Side-chain changes in a minibinder for a PepSY domain-containing protein

The target was a PepSY domain-containing protein from Bacteroidia.

Target sequence: MRKLIILILALIPFISSCKKDKEADSNMQIREIAWNSLTEQSKSTVIIDWKQAPVTESTYNQKSVYAVVFKTSDDALLGPITVYVDILTKEVLGQALRD

Starting minibinder sequence: SEEEKRKRQIKKLLRLLKMFIRMLKEVKAELKAVQAAQQAGQGPEEAAGEVEKLEAEKFMIKRAIQAIEDQIQALEAQ

Structure prediction before any mutation:
């Protein structure tokens, strides 16, 4: 009786994590735009799957942007690559100075 | 050909990028050494001036790295 209840309770947190599909589709376009803006050299340093890169909203040069962060093998020295994509136009506006 | 000229230019920029990355490592190591000496009480006013100078060098090197990456990106977009 107690063993079966424990198994059910362990499964519930896993199921409640299943609401990411719509958000992932929206951010996937932004990730692709940011990724395609990188040089071949920069792409070669990225250690994550670009399809999973964090996307947050921020401000850059007084514009609303998506900030897309790519972790790299050089992060300890240089910091990650951050690409800014204009929320309205979807244009790449630039990169943060790596820090 | 124009494509091969562009590839040679990119290769030169990648070598320059490696040089600035090496310089950044050296400046960061020197900054750490100066800050360790400062914590040991050796000439705090002289150490503060040296830290400021090294921080400026570090910033300028990071700007150079960004500029080189921008140039490579522009050449790849041609």
């Amino acid at each position: 009786m107690r063993k079966l209840i424990i198994l059910i309770l362990a499964l519930i947190p896993f199921i409640s994590s299943c609401k990411k599909d719509k958000e992932a589709d929206s951010n996937m376009q932004i990730r692709e735009i940011a990724w395609n803006s990188l040089t071949e050299q920069s792409k070669s340093t990225v250690i994550i799957d670009w399809k999973q890169a964090p996307v947050t909203e921020s401000t850059y040069n007084q514009k609303s942007v998506y900030a897309v962060v790519f972790k790299t093998s050089d992060d300890a020295l240089l910091g990650p690559i951050t690409v800014y994509v204009d929320i309205l136009t979807k244009e790449v506006l630039g990169q943060a100075l790596r820090d | 050909s124009e494509e091969e000229k562009r590839k040679r230019q990119i290769k030169k920029l990648l070598r320059l990028l490696k040089m600035f990355i090496r310089m950044l490592k050296e400046v960061k190591a020197e900054l750490k050494a100066v800050q360790a000496a400062q914590q040991a009480g050796q000439g705090p006013e002289e150490a503060a001036g040296e830290v400021e100078k090294l921080e400026a060098e570090k910033f300028m090197i990071k700007r150079a790295i960004q500029a080189i990456e921008d140039q490579i990106q522009a050449l790849e977009a041609q």

All structures and binding effects described here were predicted by computation, and none was measured.

Trial 1 made the change K25A in the binder's first helix, and the variant scored above the starting design. The lysine had rested against the target's L77, and alanine kept that contact. A methyl group was apparently enough beside this leucine, perhaps because it offered a nonpolar surface without a long, flexible, charged chain. The variant became the working design.

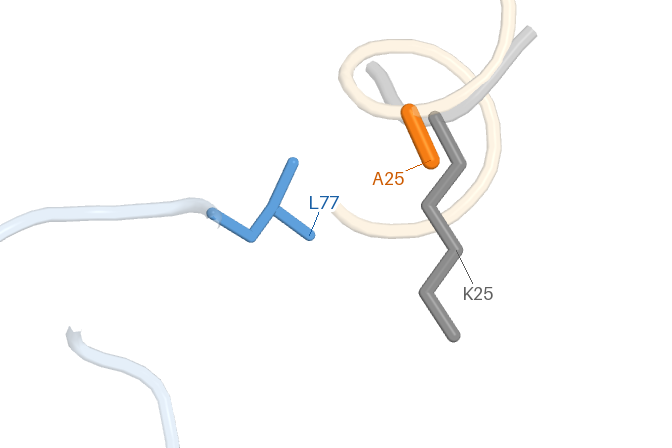
K25A beside target L77, with the old side chain in gray, the new one in orange and the target residue in blue. Each close-up shows one of several predicted models, with close polar atoms joined by dashes; only those that persist from model to model count as bonds in the text.

Trial 2 introduced L17R, also in the first helix, and was expected to reduce affinity. The leucine had only grazed the target's Q41, whereas the arginine brought a positive charge near the target's R98. The binder's Q66 also lost its hydrogen bond to the backbone of target Q95 and its packing against target L97. Charge repulsion may have unsettled this region, and L17 was kept.

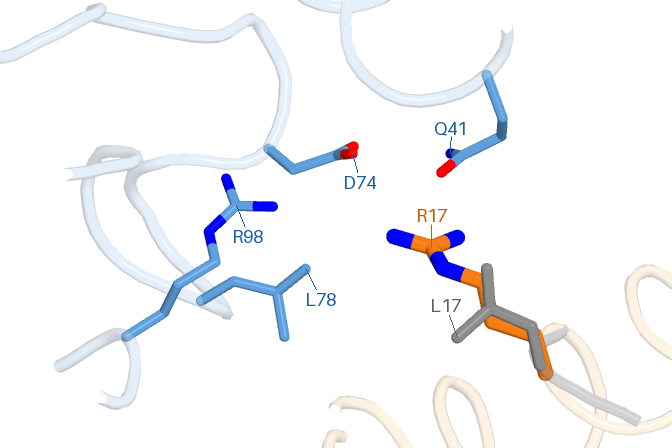
L17R with target residues Q41, D74, L78 and R98.

Trial 3 combined K5E in the first helix with I72T and Q73Y in the second, and was predicted to stabilize the complex. Position 5 had no lasting target contact in either form, and threonine at 72 lay against the target's T39 as isoleucine had. Q73 had touched T39 and hydrogen-bonded to the backbone of target S37, while the tyrosine packed against S37 instead. The binder's E69 also gained hydrogen bonds to target T39 and S42. A better fit to this hydroxyl-rich patch seemed likely, though no single change could be credited. All three were carried forward.

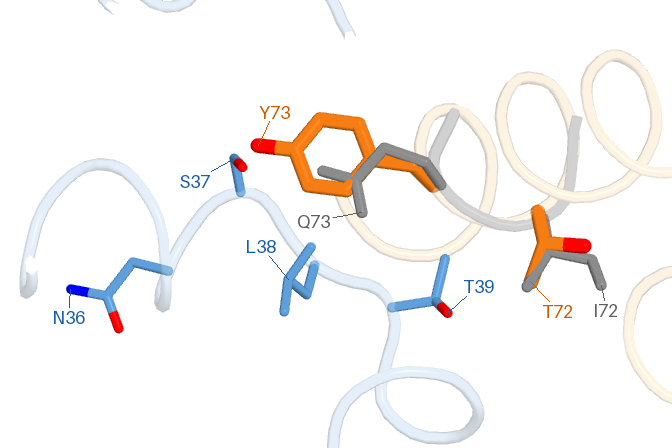
Q73Y and I72T with target residues N36, S37, L38 and T39.

Trial 4 placed F59I, K62P and I65L in the second helix and scored far below the working design. F59 and K62 had both leaned on the target's L97, K62 had formed a salt bridge with its D99, and I65 had brushed its L78. The variant could not be placed reliably on the target. Proline was a plausible cause, since it removed the charge and tends to break helices, but its effect was not isolated. The changes were dropped.

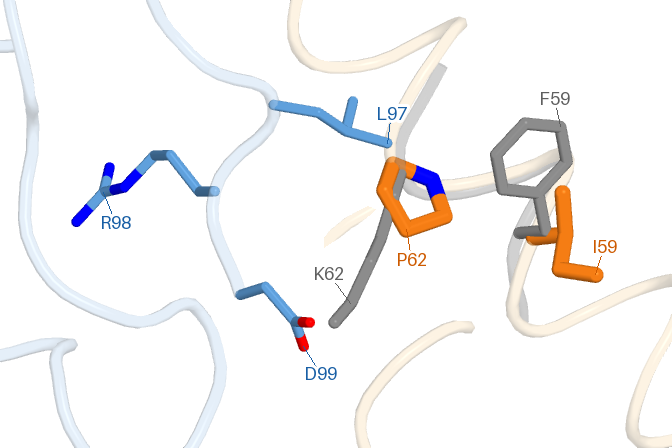
K62P and F59I laid onto the earlier design's pose, with target L97, R98 and D99.

In trial 5, K28R, E69I and Y73W made the binder much less likely to bind, by the model. K28, in the first helix, had hydrogen-bonded to the target backbone at A76 and L77, E69 had bonded to target T39 and S42, and Y73 had rested on target S37. No dependable arrangement emerged for the variant. An isoleucine side chain could not replace the glutamate's hydrogen bonds, and the bulkier arginine and tryptophan may also have fitted poorly. None was kept.

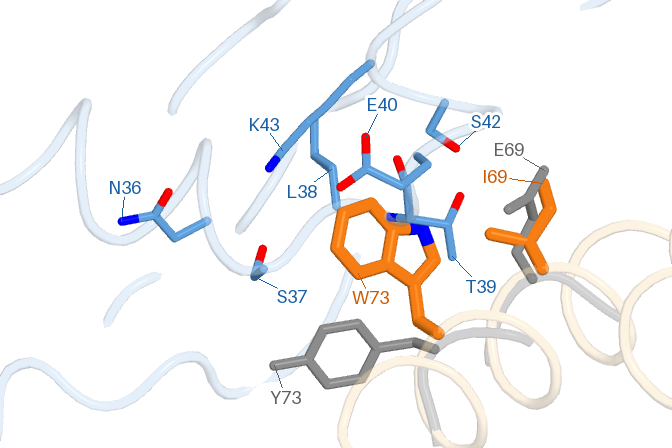
Y73W and E69I laid onto the earlier design's pose, with target N36, S37, L38, T39, E40, S42 and K43.

Trial 6 paired F59I with R63M in the second helix and left predicted affinity about the same. Isoleucine gave up the phenylalanine's contact with the target's L97, while methionine skimmed that leucine much as arginine had. The ring at 59 therefore appeared dispensable, at least alongside M63. The working design stayed as it was.

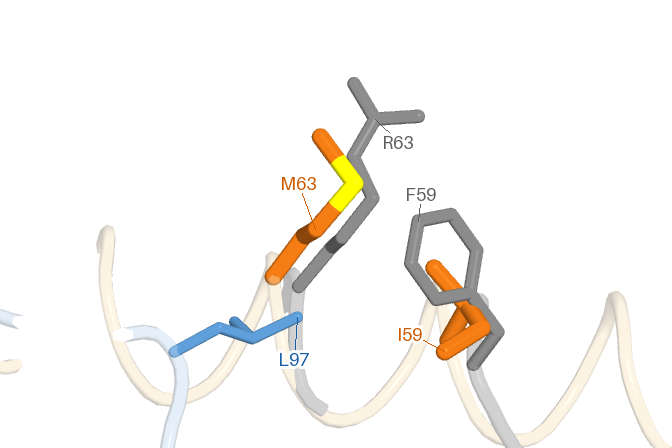
R63M and F59I beside target L97.

Trial 7, with R63H and E69I, was predicted to destabilize the complex greatly and was set aside. R63 had made only glancing contact with the target's L97, whereas E69 had hydrogen-bonded to its T39 and S42. The variant's placement was uncertain. As in trial 5, putting a hydrocarbon opposite those hydroxyls was a likely cost, although E69I again came with another change.

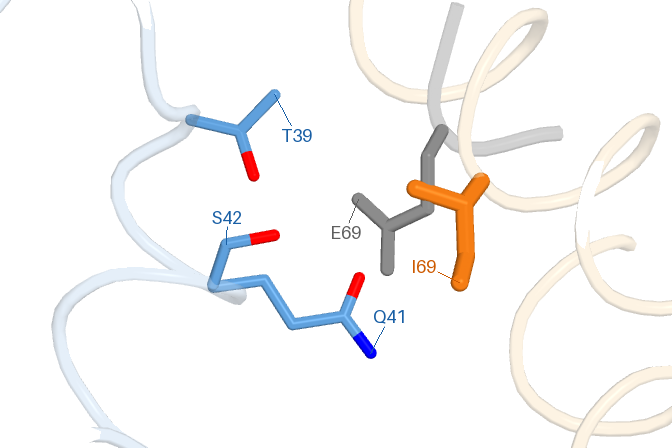
E69I with target residues T39, Q41 and S42.

Trial 8 brought together F59V, K62L and Y73A, which were expected to reduce affinity sharply. The old residues had supplied packing on target L97 and S37 and the salt bridge to target D99, and no trustworthy bound structure was found without them. Leucine could not pair with an aspartate, while valine and alanine offered less surface than the rings they replaced. Any of these losses could have mattered, and the set was discarded.

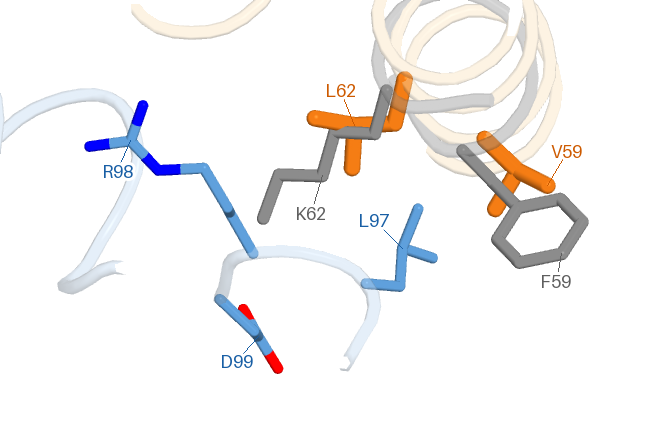
K62L and F59V laid onto the earlier design's pose, with target L97, R98 and D99.

Trial 9 made E2A and E69D and was expected to enhance affinity. Position 2, at the start of the first helix, had no persistent target contact before or after. Aspartate at 69 preserved the hydrogen bonds to target T39 and S42, and the binder's Y73 gained packing against T39. The shorter acid may have held the same partners with less flexibility, though a contribution from E2A could not be excluded. Both changes entered the working design.

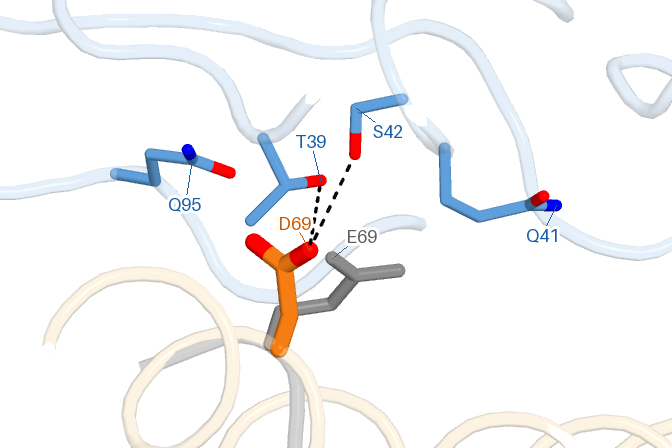
E69D with target residues T39, Q41, S42 and Q95.

Trial 10 combined L24T, K62L and T72I, and the result scored far below the working design. L24, in the first helix, had lain against target L77, and T72 against target T39. K62 had engaged the target's L97, the backbone of its R98 and the charge of its D99. The variant had no reliable placement. Since isoleucine at 72 had been accommodated earlier, losing the lysine or putting a smaller, polar residue beside L77 seemed the likelier cause. Nothing was carried forward.

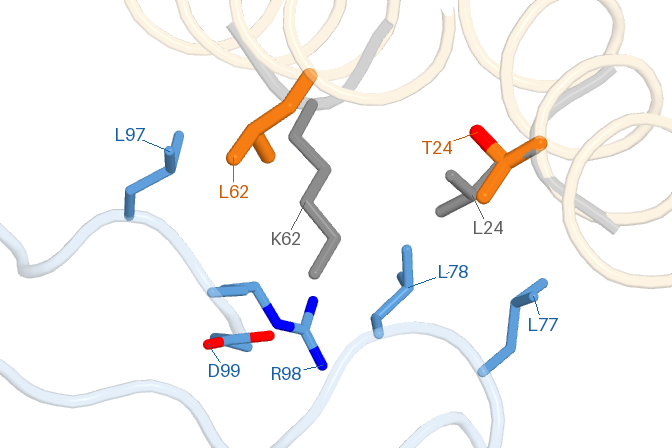
K62L and L24T laid onto the earlier design's pose, with target L77, L78, L97, R98 and D99.

In trial 11, K12A and K62L were predicted to destabilize the complex severely. Position 12, in the first helix, held no steady contact in either form. The binder adopted a different pose, with L62 against the target's E57 in place of the lysine's contacts with target L97, R98 and D99. This suggested that K62 helped fix the binder's position, its hydrocarbon stem serving for packing and its charged tip for polar bonds. Both lysines were retained.

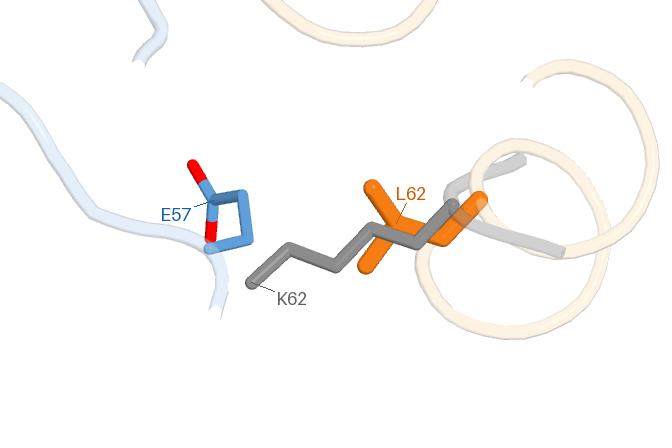
K62L beside target E57, with the old binder laid onto the new pose.

Trial 12 introduced L14K, L17M and Y73F, leaving a variant that the model found far less likely to bind. Both first-helix leucines had rested against the target's Q41, and Y73 against its S37 and T39. The new structure was too uncertain for contacts to be read. A charge at 14, altered packing at 17 or the missing hydroxyl at 73 might each have contributed. The changes were not adopted.

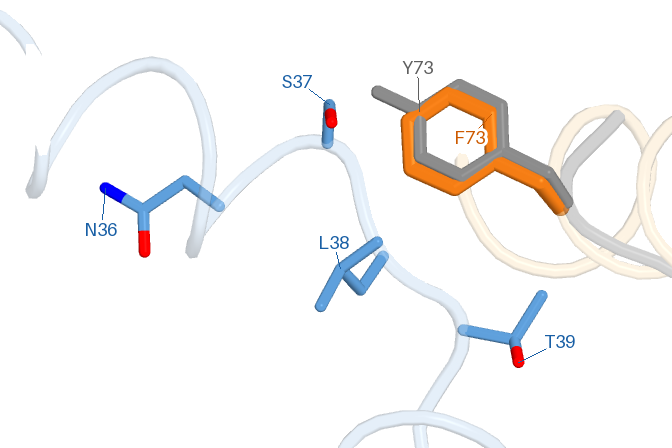
Y73F with target residues N36, S37, L38 and T39.

Trial 13 put a tyrosine in each helix, through I21Y and Q66Y, and was expected to reduce affinity greatly. I21 had lightly touched target L77 and L78, while Q66 had bonded to the backbone of target Q95 and packed against target L97. No convincing pose was obtained. The rings may have crowded the interface, and tyrosine probably could not reproduce the glutamine's bonding geometry. Neither was kept.

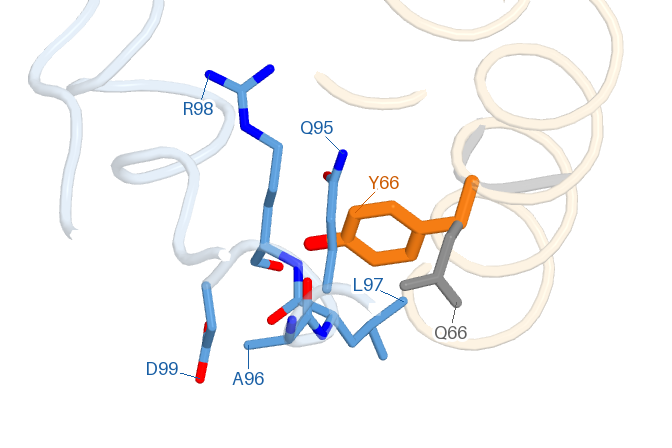
Q66Y laid onto the earlier design's pose, with target Q95, A96, L97, R98 and D99.

Trial 14 repeated L17R on the updated working design and scored about level with it. The leucine's packing on target Q41 gave way to an arginine near the like-charged target R98. The binder's I21 gained packing on target L77 as A25 and K28 lost theirs, and its D69 lost the hydrogen bond to target T39. Unlike in trial 2, the binder's Q66 kept its contacts, which might account for the milder outcome. L17 remained in place.

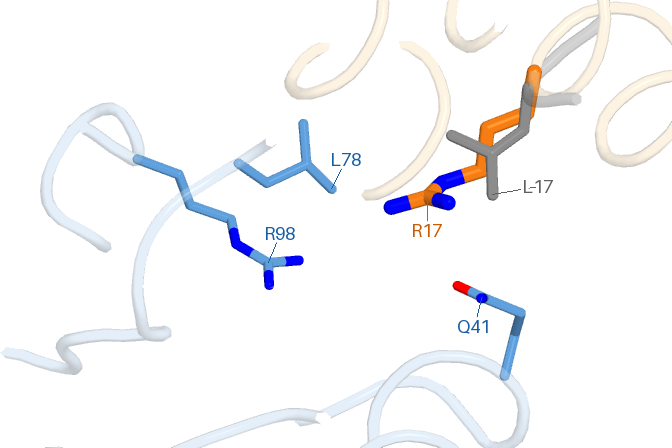
L17R with target residues Q41, L78 and R98.

Trial 15, with D69E and Y73F, was predicted to destabilize the complex. The longer acid formed a salt bridge with target R98 instead of hydrogen-bonding to target T39 and S42. The ring at 73 stayed on target S37 but exchanged T39 for L38. The new salt bridge apparently did not make up for the lost contacts. Glutamate had reached T39 and S42 earlier, alongside Y73, so its length alone was not a sufficient explanation. Both changes were dropped.

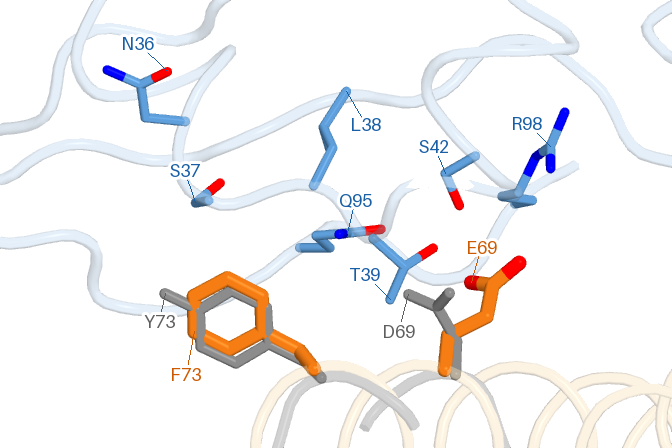
Y73F and D69E with target residues N36, S37, L38, T39, S42, Q95 and R98.

Trial 16 made the single change E76S in the second helix, and binding became much less likely, by the model. The glutamate had packed against target T39 and E40 and hydrogen-bonded to the backbone of E40, despite lying near that residue's negative charge. With serine, the binder found no well-defined position. Serine was probably too short to supply those contacts, whose value seemed to outweigh the repulsion. E76 was kept.

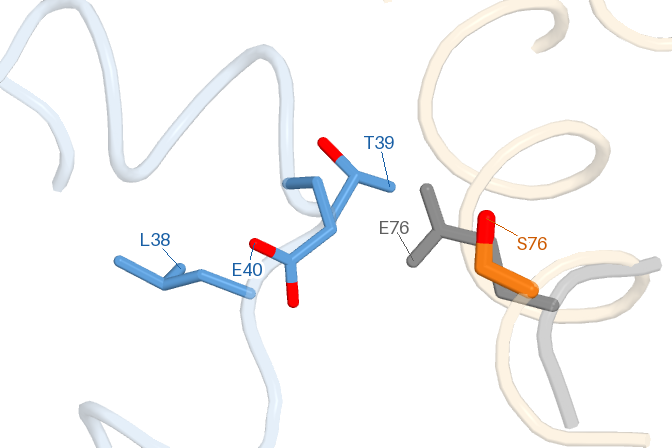
E76S laid onto the earlier design's pose, with target L38, T39 and E40.

Trial 17 combined K28R, D69Y and E76V and scored far below the working design. In a different pose, R28 bonded to the backbone of target L77 but lacked the lysine's packing there and its bond to target A76. Y69 lay against target Q41, D74 and L78 instead of bonding to T39 and S42, and V76 lost the glutamate's hold on target T39 and E40. Removing both acids plausibly released the second helix from that patch. The variant was discarded.

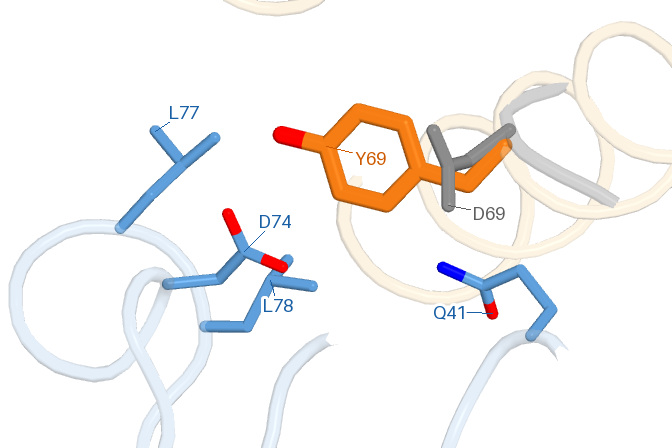
D69Y with target Q41, D74, L77 and L78, the old binder laid onto the new pose.

Trial 18 made R63M alone and was expected to reduce affinity sharply. The arginine's faint contact with target L97 disappeared and the pose shifted. The binder's K28 lost its bond to the backbone of target A76, and its Q66 lost contact with target Q95 and L97. The contacts at 63 did not explain so large an effect, particularly as R63M had been tolerated with F59I on an earlier design in trial 6. Its cost seemed to depend on the surrounding sequence, and R63 was retained.

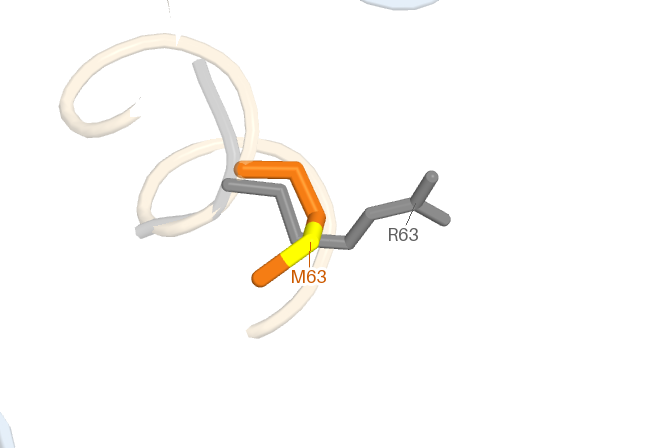
R63M, with the old binder laid onto the new pose.

The best design overall came from trial 9 and carried E2A, K5E, K25A, E69D, I72T and Q73Y. It scored far above the starting design, and its interface was predicted with confidence.

Final minibinder sequence: SAEEERKRQIKKLLRLLKMFIRMLAEVKAELKAVQAAQQAGQGPEEAAGEVEKLEAEKFMIKRAIQAIDDQTYALEAQ

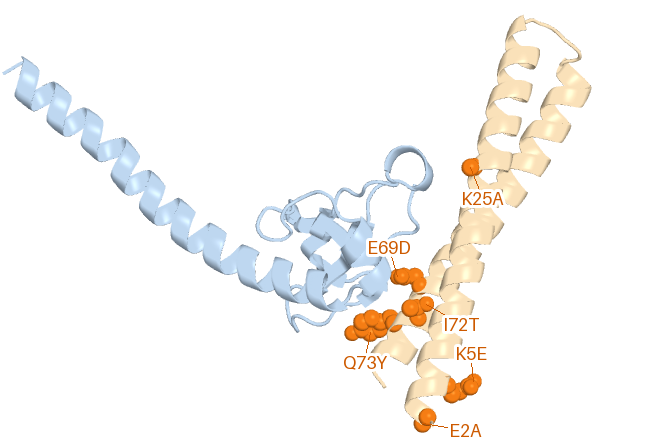
The whole final complex, with the target in pale blue, the binder in pale orange and side chains that differ from the start as orange spheres.

The predictions favored a binder that met the target's S37 to S42 stretch with a mix of hydrogen bonding and packing. That meant a short acid at binder position 69 for the hydroxyls of T39 and S42, threonine at 72, tyrosine at 73, and a glutamate at 76 long enough to reach the backbone of target E40. Leucines at 14 and 17 covered target Q41. At the target's Q95 to D99 stretch, the favored binder residues were lysine at 62, pairing with D99, and glutamine at 66, bonding to the backbone, while the ring at 59 seemed less important. Around target L77, they were leucine at 24, a small alanine at 25 and a backbone-bonding lysine at 28.

The predictions disfavored serine at binder position 76, and found arginine at 17 and methionine at 63 neutral at best. Variants with leucine or proline at 62, isoleucine or tyrosine at 69, or tyrosines at both 21 and 66 all scored far lower, although each carried several changes. Overall, the model favored keeping the binder's hydrogen bonds and salt bridge over trading them for more hydrophobic bulk.